Q: The target is a bacterial pleckstrin homology domain-containing protein from Bacillota.

Target sequence: MPELSPKIVGLMSTKLDDGLGMFEFLIGSNEEVLLSYKSVRDRLIVTNKKLLIIDVQGVTGRKKEYMVLPYSKLTGFSCESAGTFDMDAELKVWASAINQVEFQFLKGTDIRPLAKVLNEQLCG

Starting binder sequence: GLSKKEIKKAQKEMKKFMKETLEELRKKIDFGLSKKQGKKFYKMFKDFMLEILKKEAILKIFLEDKDDVREYIVDQYKYQGEVFRRSQ

This is the structural model for those sequences.
């Protein structure tokens, strides 16, 4: 059977508390939201403990899928910054439960803060 | 997936929709920017949103529910406008 390799496109930075009501039940008492990114229907929430991916599904947009990727379960990441050609920035993470997750950010989105968080959490 | 003709048609419709939405937002939201700064922000933000037209996944959402795309544009406009203002 083919394995799912999720790909989240069109991410841009957004304020840290944007949409908090939909995911705060997944944020622990000693957990802090460090970065927040949003696409049309998807979100990437970066905390001091995990990546939280929110995928809003369905015609009404009422169904949501929450994917939790604790840093302790990630085996690596890669990032590709925009070059001289102004291409979209890409970041990939690998976890044992899935092959990879790919995040594509719109041009102008600074992914260096996310890369720094991942480097600190996976290597620190 | 969408045919090549369907993609081009959807991109044209989405471009018009985005420009109309941005015109409304520019009239309704005041970031306290100078006229020159406001024009610079508007052009930069419009260019960001036009990149969305290149993403087939986003075009499919647009064709399914334009209100989701409008909400995204509105939210990003407010946020990116404040980021731009603070950087001035």

A: All structures and mutation effects discussed here come from computation, not from experiment.

Q: What does I52M do to the starting binder?

A: Predicted affinity rises sharply, and this candidate becomes the baseline. Ile52, on the binder's second helix, rests against the target's Leu106, whereas Met52 only grazes Leu106 and Val40. Nearby, the binder's Phe48 gains contact with the target's Lys107. Flexible methionine may let the helix settle better than branched isoleucine does, since its own light contacts hardly explain the gain.

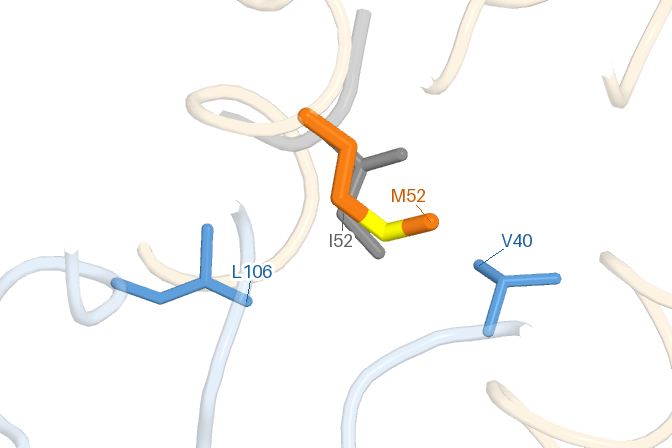
I52M beside the target's Val40 and Leu106, with the old side chain gray, the new one orange and target residues blue. In every panel, a dashed line is a polar contact in that particular model; only those that persist from model to model count as bonds in the text.

Q: What about E51S, next door?

A: It is predicted to diminish binding greatly. The binder's Glu51 lies against the target's Leu106 and Lys107 and hydrogen-bonds to the Lys107 backbone. With serine, no reliable bound arrangement emerges. In this baseline, the shorter side chain may be unable to replace those contacts.

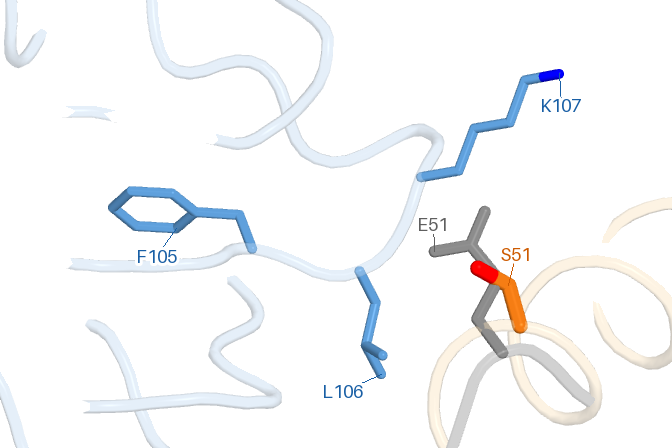
E51S overlaid on the baseline's pose, near the target's Phe105, Leu106 and Lys107.

Q: How does D68Y fare, on the fourth helix?

A: The calculation strongly disfavors it. The binder's Asp68 forms a salt bridge with the target's Arg41. Tyrosine lies against Val40 and Arg41 instead, and the binder's Tyr72 loses its hydrogen bond to the target's Gly10 backbone. A neutral ring seems a poor exchange for a negative charge beside this arginine.

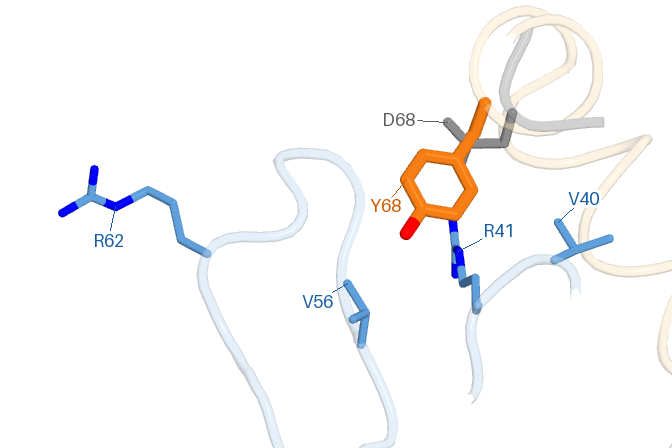
D68Y with the target's Val40, Arg41, Val56 and Arg62.

Q: And the pair E64I/Y72I?

A: Predicted affinity falls steeply. In the baseline, Glu64 on the third helix pairs with the target's Arg41, while the binder's Tyr72 covers the target's Lys38, Ser39 and Val40 and hydrogen-bonds to the Gly10 and Lys38 backbones. Isoleucine supplies neither charge nor side-chain hydrogen bonds, which may be why this candidate cannot be placed with confidence. The two effects cannot be separated here.

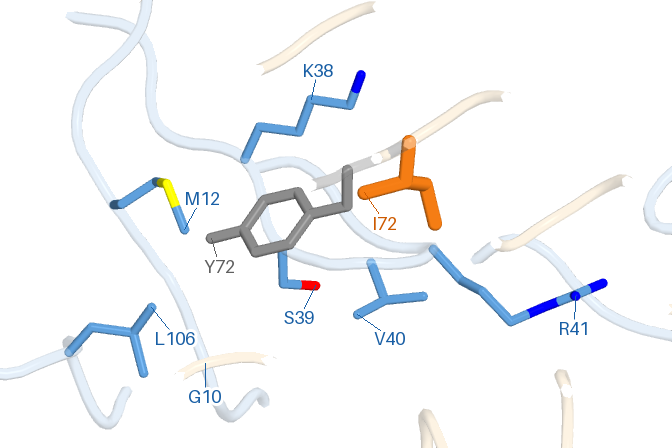
Y72I amid target residues including Gly10, Lys38, Ser39 and Val40.

Q: What happens with A57P/Q80R?

A: The pair is predicted to be highly deleterious. On the third helix, Pro57 meets the target's Val9 more fully than alanine does. On the fourth, Arg80 keeps glutamine's contact with the target's Met12 but loses its hydrogen bond to the Ser13 backbone. The binder's Tyr72 gains contact with Met12, and its Glu51 loses the bond to the target's Lys107. Lost hydrogen bonds, helix strain from proline, or both could be responsible.

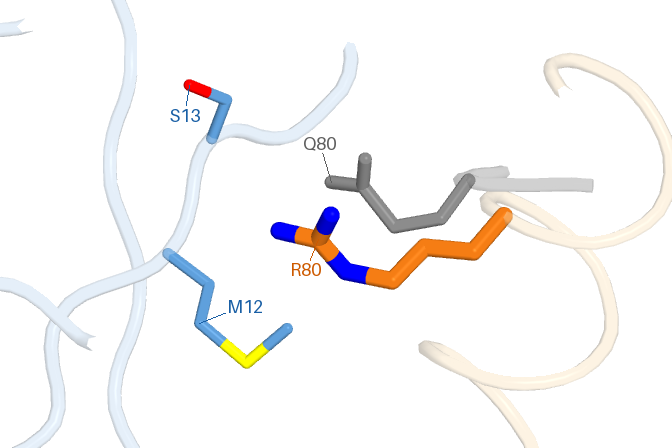
Q80R next to the target's Met12 and Ser13.

Q: What does the calculation make of E51P?

A: It is heavily disfavored. The binder's Glu51 engages the target's Leu106 and Lys107, but the proline candidate yields no trustworthy complex. Proline has no polar side-chain group to bond with the Lys107 backbone, and it may also distort the second helix.

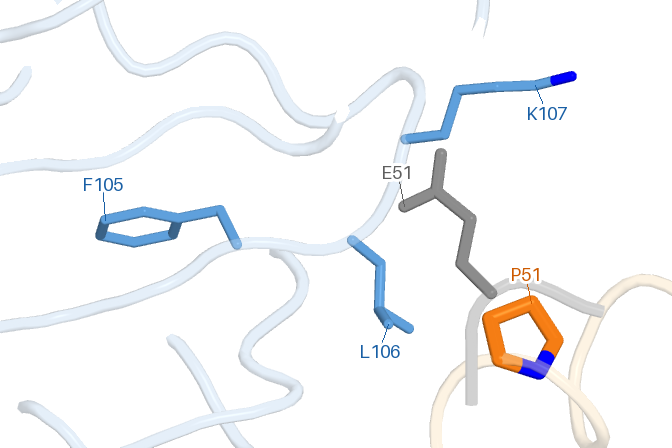
E51P alongside the target's Phe105, Leu106 and Lys107.

Q: How about Y79S?

A: This mutation is predicted to diminish binding markedly. Tyr79, on the binder's fourth helix, spreads across the target's Ser13, Thr14 and Lys15, while serine merely brushes the last two. The binder's Glu51 also loses its hydrogen bond to the target's Lys107. This stretch of the target probably needs a broad side chain to cover it.

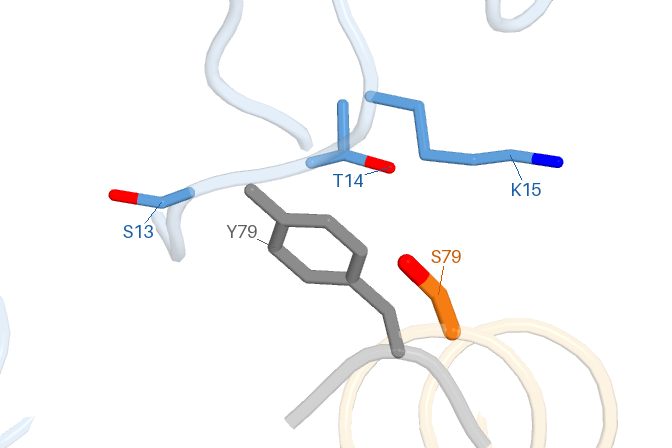
Y79S facing the target's Ser13, Thr14 and Lys15.

Q: What comes of I58L/I61E, both on the third helix?

A: There is a large fall in predicted affinity. The binder's Ile58 nestles against the target's Val9 and Val40, and its Ile61 against Val40 and Arg41. The mutated binder has no dependable placement. Glutamate could in principle pair with Arg41, but a charge against nonpolar Val40 may be costly, as may leucine's different shape. Neither mutation is isolated.

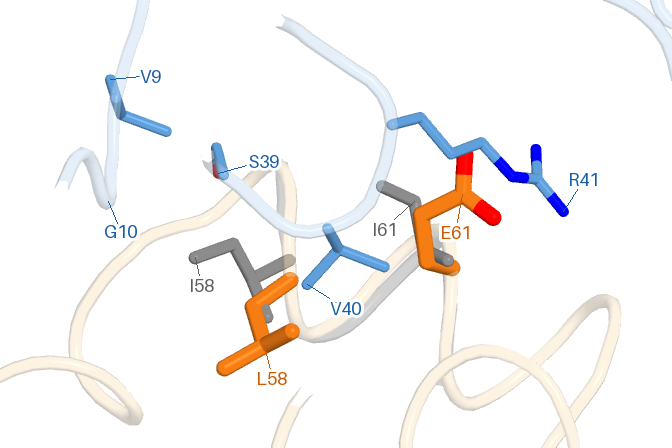
I58L/I61E superimposed on the baseline's pose, near target residues including Val9, Val40 and Arg41.

Q: And I58M by itself?

A: It is predicted to be very deleterious. Methionine is hydrophobic too, yet the position of the binder becomes uncertain, leaving no new contacts to interpret. The target's Val9 and Val40 may prefer the compact, branched shape of isoleucine.

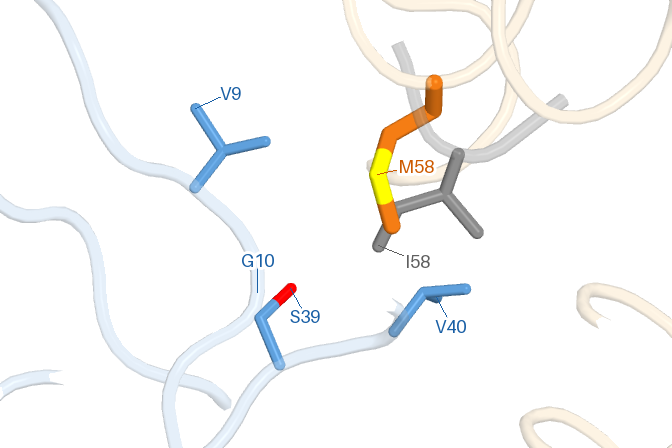
I58M with the target's Val9, Gly10, Ser39 and Val40.

Q: Where does I58L/Q76F land?

A: Predicted affinity falls far below the baseline. Gln76, on the binder's fourth helix, touches the target's Met12 and hydrogen-bonds to the Ser13 backbone, a bond phenylalanine cannot make. No convincing complex is found. Either mutation could be the cause, although every candidate that replaces the binder's Ile58 shares this result.

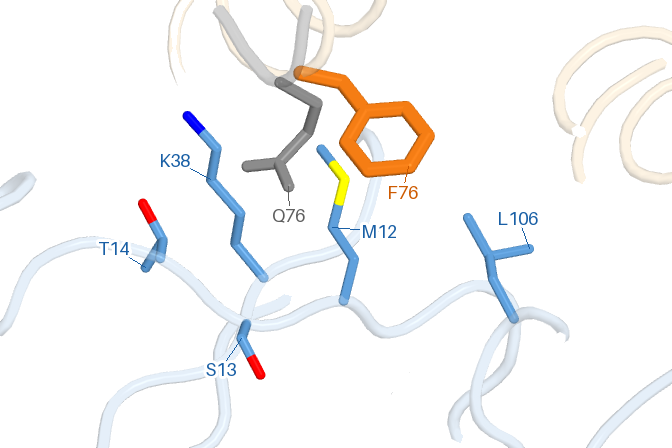
Q76F among the target's Met12, Ser13, Thr14, Lys38 and Leu106.

Q: What about K55Y, in the loop after the second helix?

A: It is predicted to boost binding greatly, and it joins I52M in the baseline. The binder's Lys55 touches the target's Val9 and hydrogen-bonds to Gln104, whereas Tyr55 lies across Val9, Gly10 and Gln104. The binder's Lys54 gains a salt bridge with the target's Asp88, though the binder's Gln76 loses contact with the target's Met12. A flat ring plausibly suits the backbone that glycine leaves exposed, and the new charge pair may help.

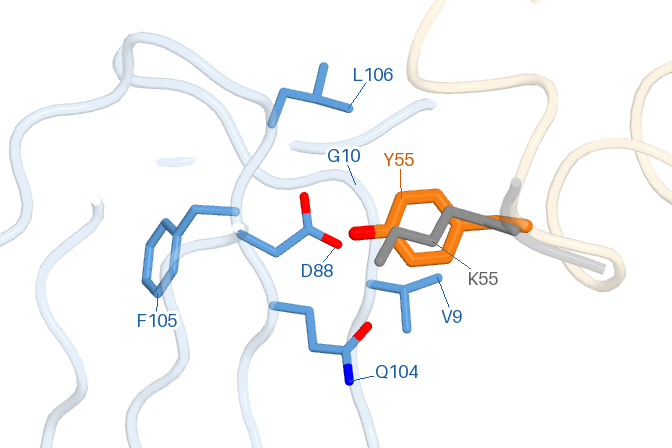
K55Y near target residues including Val9, Gly10, Asp88 and Gln104.

Q: How does D65W compare with that baseline?

A: It is strongly disfavored by the calculation. Asp65, in the loop after the binder's third helix, only skims the target's Arg41 and Val59, and the tryptophan candidate has no well-defined bound position. Such faint contacts do not explain the loss. Added bulk or a change in loop shape might.

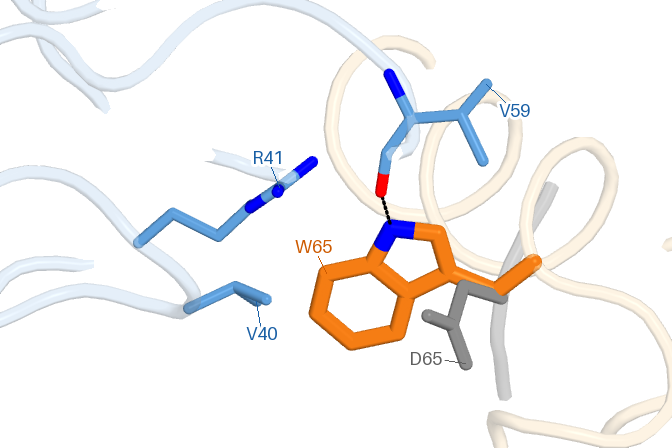
D65W beside the target's Val40, Arg41 and Val59.

Q: What is the effect of Y55S?

A: Predicted affinity falls a long way. The binder's Tyr55 covers the target's Val9, Gly10 and Gln104, but serine scarcely reaches Val9. The salt bridge from the binder's Lys54 to the target's Asp88 disappears, although the binder's Ile58 gains contact with the target's Val40. This supports the idea that the ring's broad surface matters.

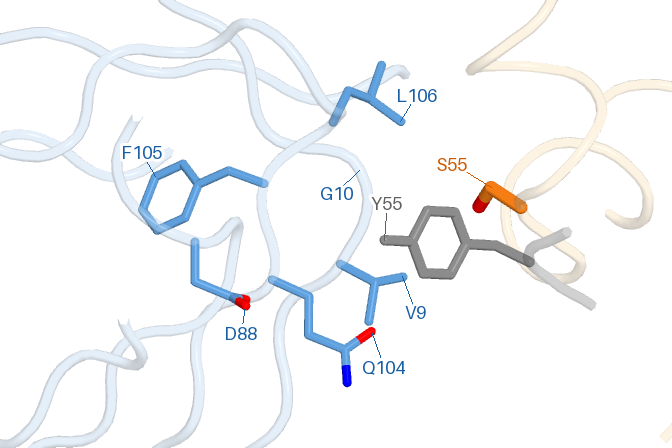
Y55S with nearby target residues, among them Val9, Gly10, Asp88 and Gln104.

Q: And K54M, on the second helix?

A: It is predicted to be severely deleterious. Methionine gives up lysine's salt bridge to the target's Asp88 and finds no lasting contact of its own. The binder's Phe48 shifts from the target's Lys107 and Gly108 to Leu106, while the binder's Met52 and Gln76 pick up the target's Gly10 and Met12, respectively. That repacking apparently cannot make up for the charge pair.

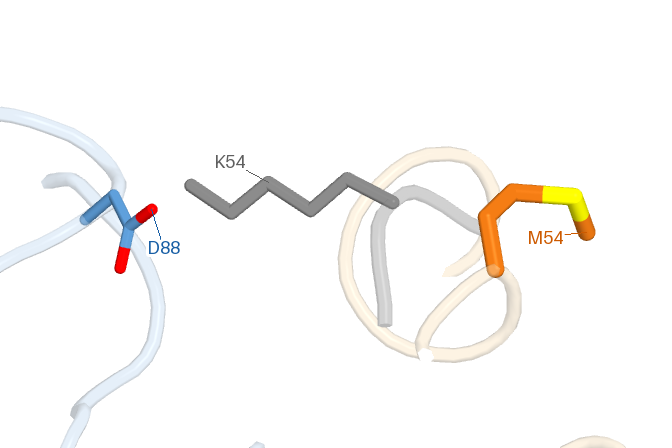
K54M opposite the target's Asp88.

Q: What does F48S/E51S do?

A: Predicted affinity rises, and both mutations enter the baseline. Beforehand, the binder's Phe48 rests on the target's Met12, Lys107 and Gly108, and the binder's Glu51 touches Lys107 while sitting near the target's Asp88, a like charge. Afterward, both serines on the second helix hydrogen-bond to the Lys107 backbone.

Elsewhere, the binder's Phe45, Lys54 and Tyr72 gain packing against the target's Met12, Asp88 and Leu106, respectively. Tyr72 loses its bond to the target's Gly10, and the binder's Asp75 no longer sits close to the target's Asp18. Less repulsion and a closer fit may explain the gain.

Q: How does that square with the earlier E51S result?

A: Serine at binder position 51 now has Ser48 and Tyr55 for neighbors, so its effect appears to depend on context. Neither serine can take the credit alone.

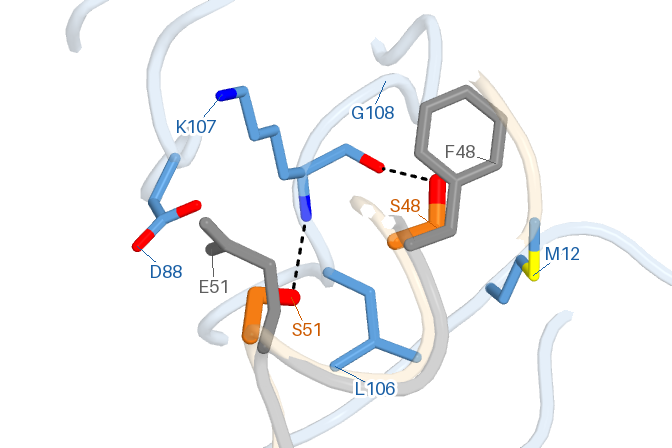
F48S/E51S with the target's Met12, Asp88, Leu106, Lys107 and Gly108.

Q: How does E64D fare?

A: It is predicted to be about neutral, so the baseline keeps Glu64. The shorter aspartate loses contact with the target's Val59 but preserves the salt bridge to Arg41. Charge seems to matter more than reach here.

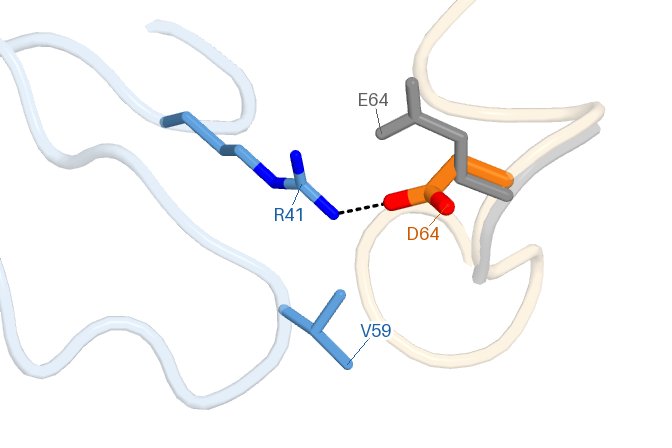
E64D near the target's Arg41 and Val59.

Q: And E64D/Y72N?

A: The pair is predicted to diminish binding and is not kept. The binder's Asp64 still pairs with the target's Arg41. The binder's Tyr72 covers the target's Lys38, Ser39, Val40 and Leu106 and bonds to the Lys38 backbone, whereas asparagine touches Val40 and bonds to the Ser39 backbone. The binder's Gln76 also trades the target's Thr14 and Lys38 for Met12. Since E64D alone changes little, losing the ring is the likely cause.

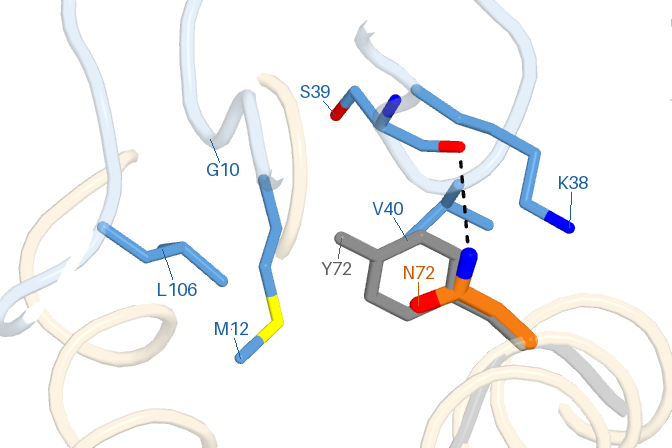
Y72N among target residues including Lys38, Ser39, Val40 and Leu106.

Q: Which candidate ranks highest overall?

A: The one carrying F48S/E51S/I52M/K55Y, whose predicted affinity is far above that of the start and whose interface is modelled with confidence.

Its sequence: GLSKKEIKKAQKEMKKFMKETLEELRKKIDFGLSKKQGKKFYKMFKDSMLSMLKYEAILKIFLEDKDDVREYIVDQYKYQGEVFRRSQ

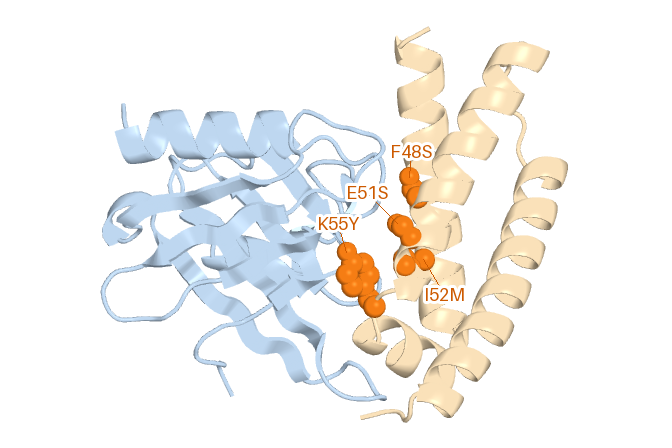
The whole final complex, with the target pale blue, the binder pale orange and side chains that differ from the start as orange spheres.

Q: So what does this target want from a binder?

A: The predictions favor tyrosines at binder positions 55, 72 and 79, covering the target around Gly10, Ser39 and Thr14, respectively. They favor complementary charges, with the binder's Lys54 facing the target's Asp88 and acids at binder positions 64 and 68 facing the target's Arg41. On the binder they also prefer isoleucine at 58, methionine at 52, and serines together at 48 and 51, which bond to the target's Lys107 backbone.

The binder's Ile61, against the target's Val40, and its Gln76 and Gln80, bonded to the target's Ser13 backbone, look worth keeping, though that evidence comes only from paired mutations. The calculations disfavor shrinking the tyrosines, removing the paired charges, placing tryptophan at binder position 65 or putting proline in the contacting helices.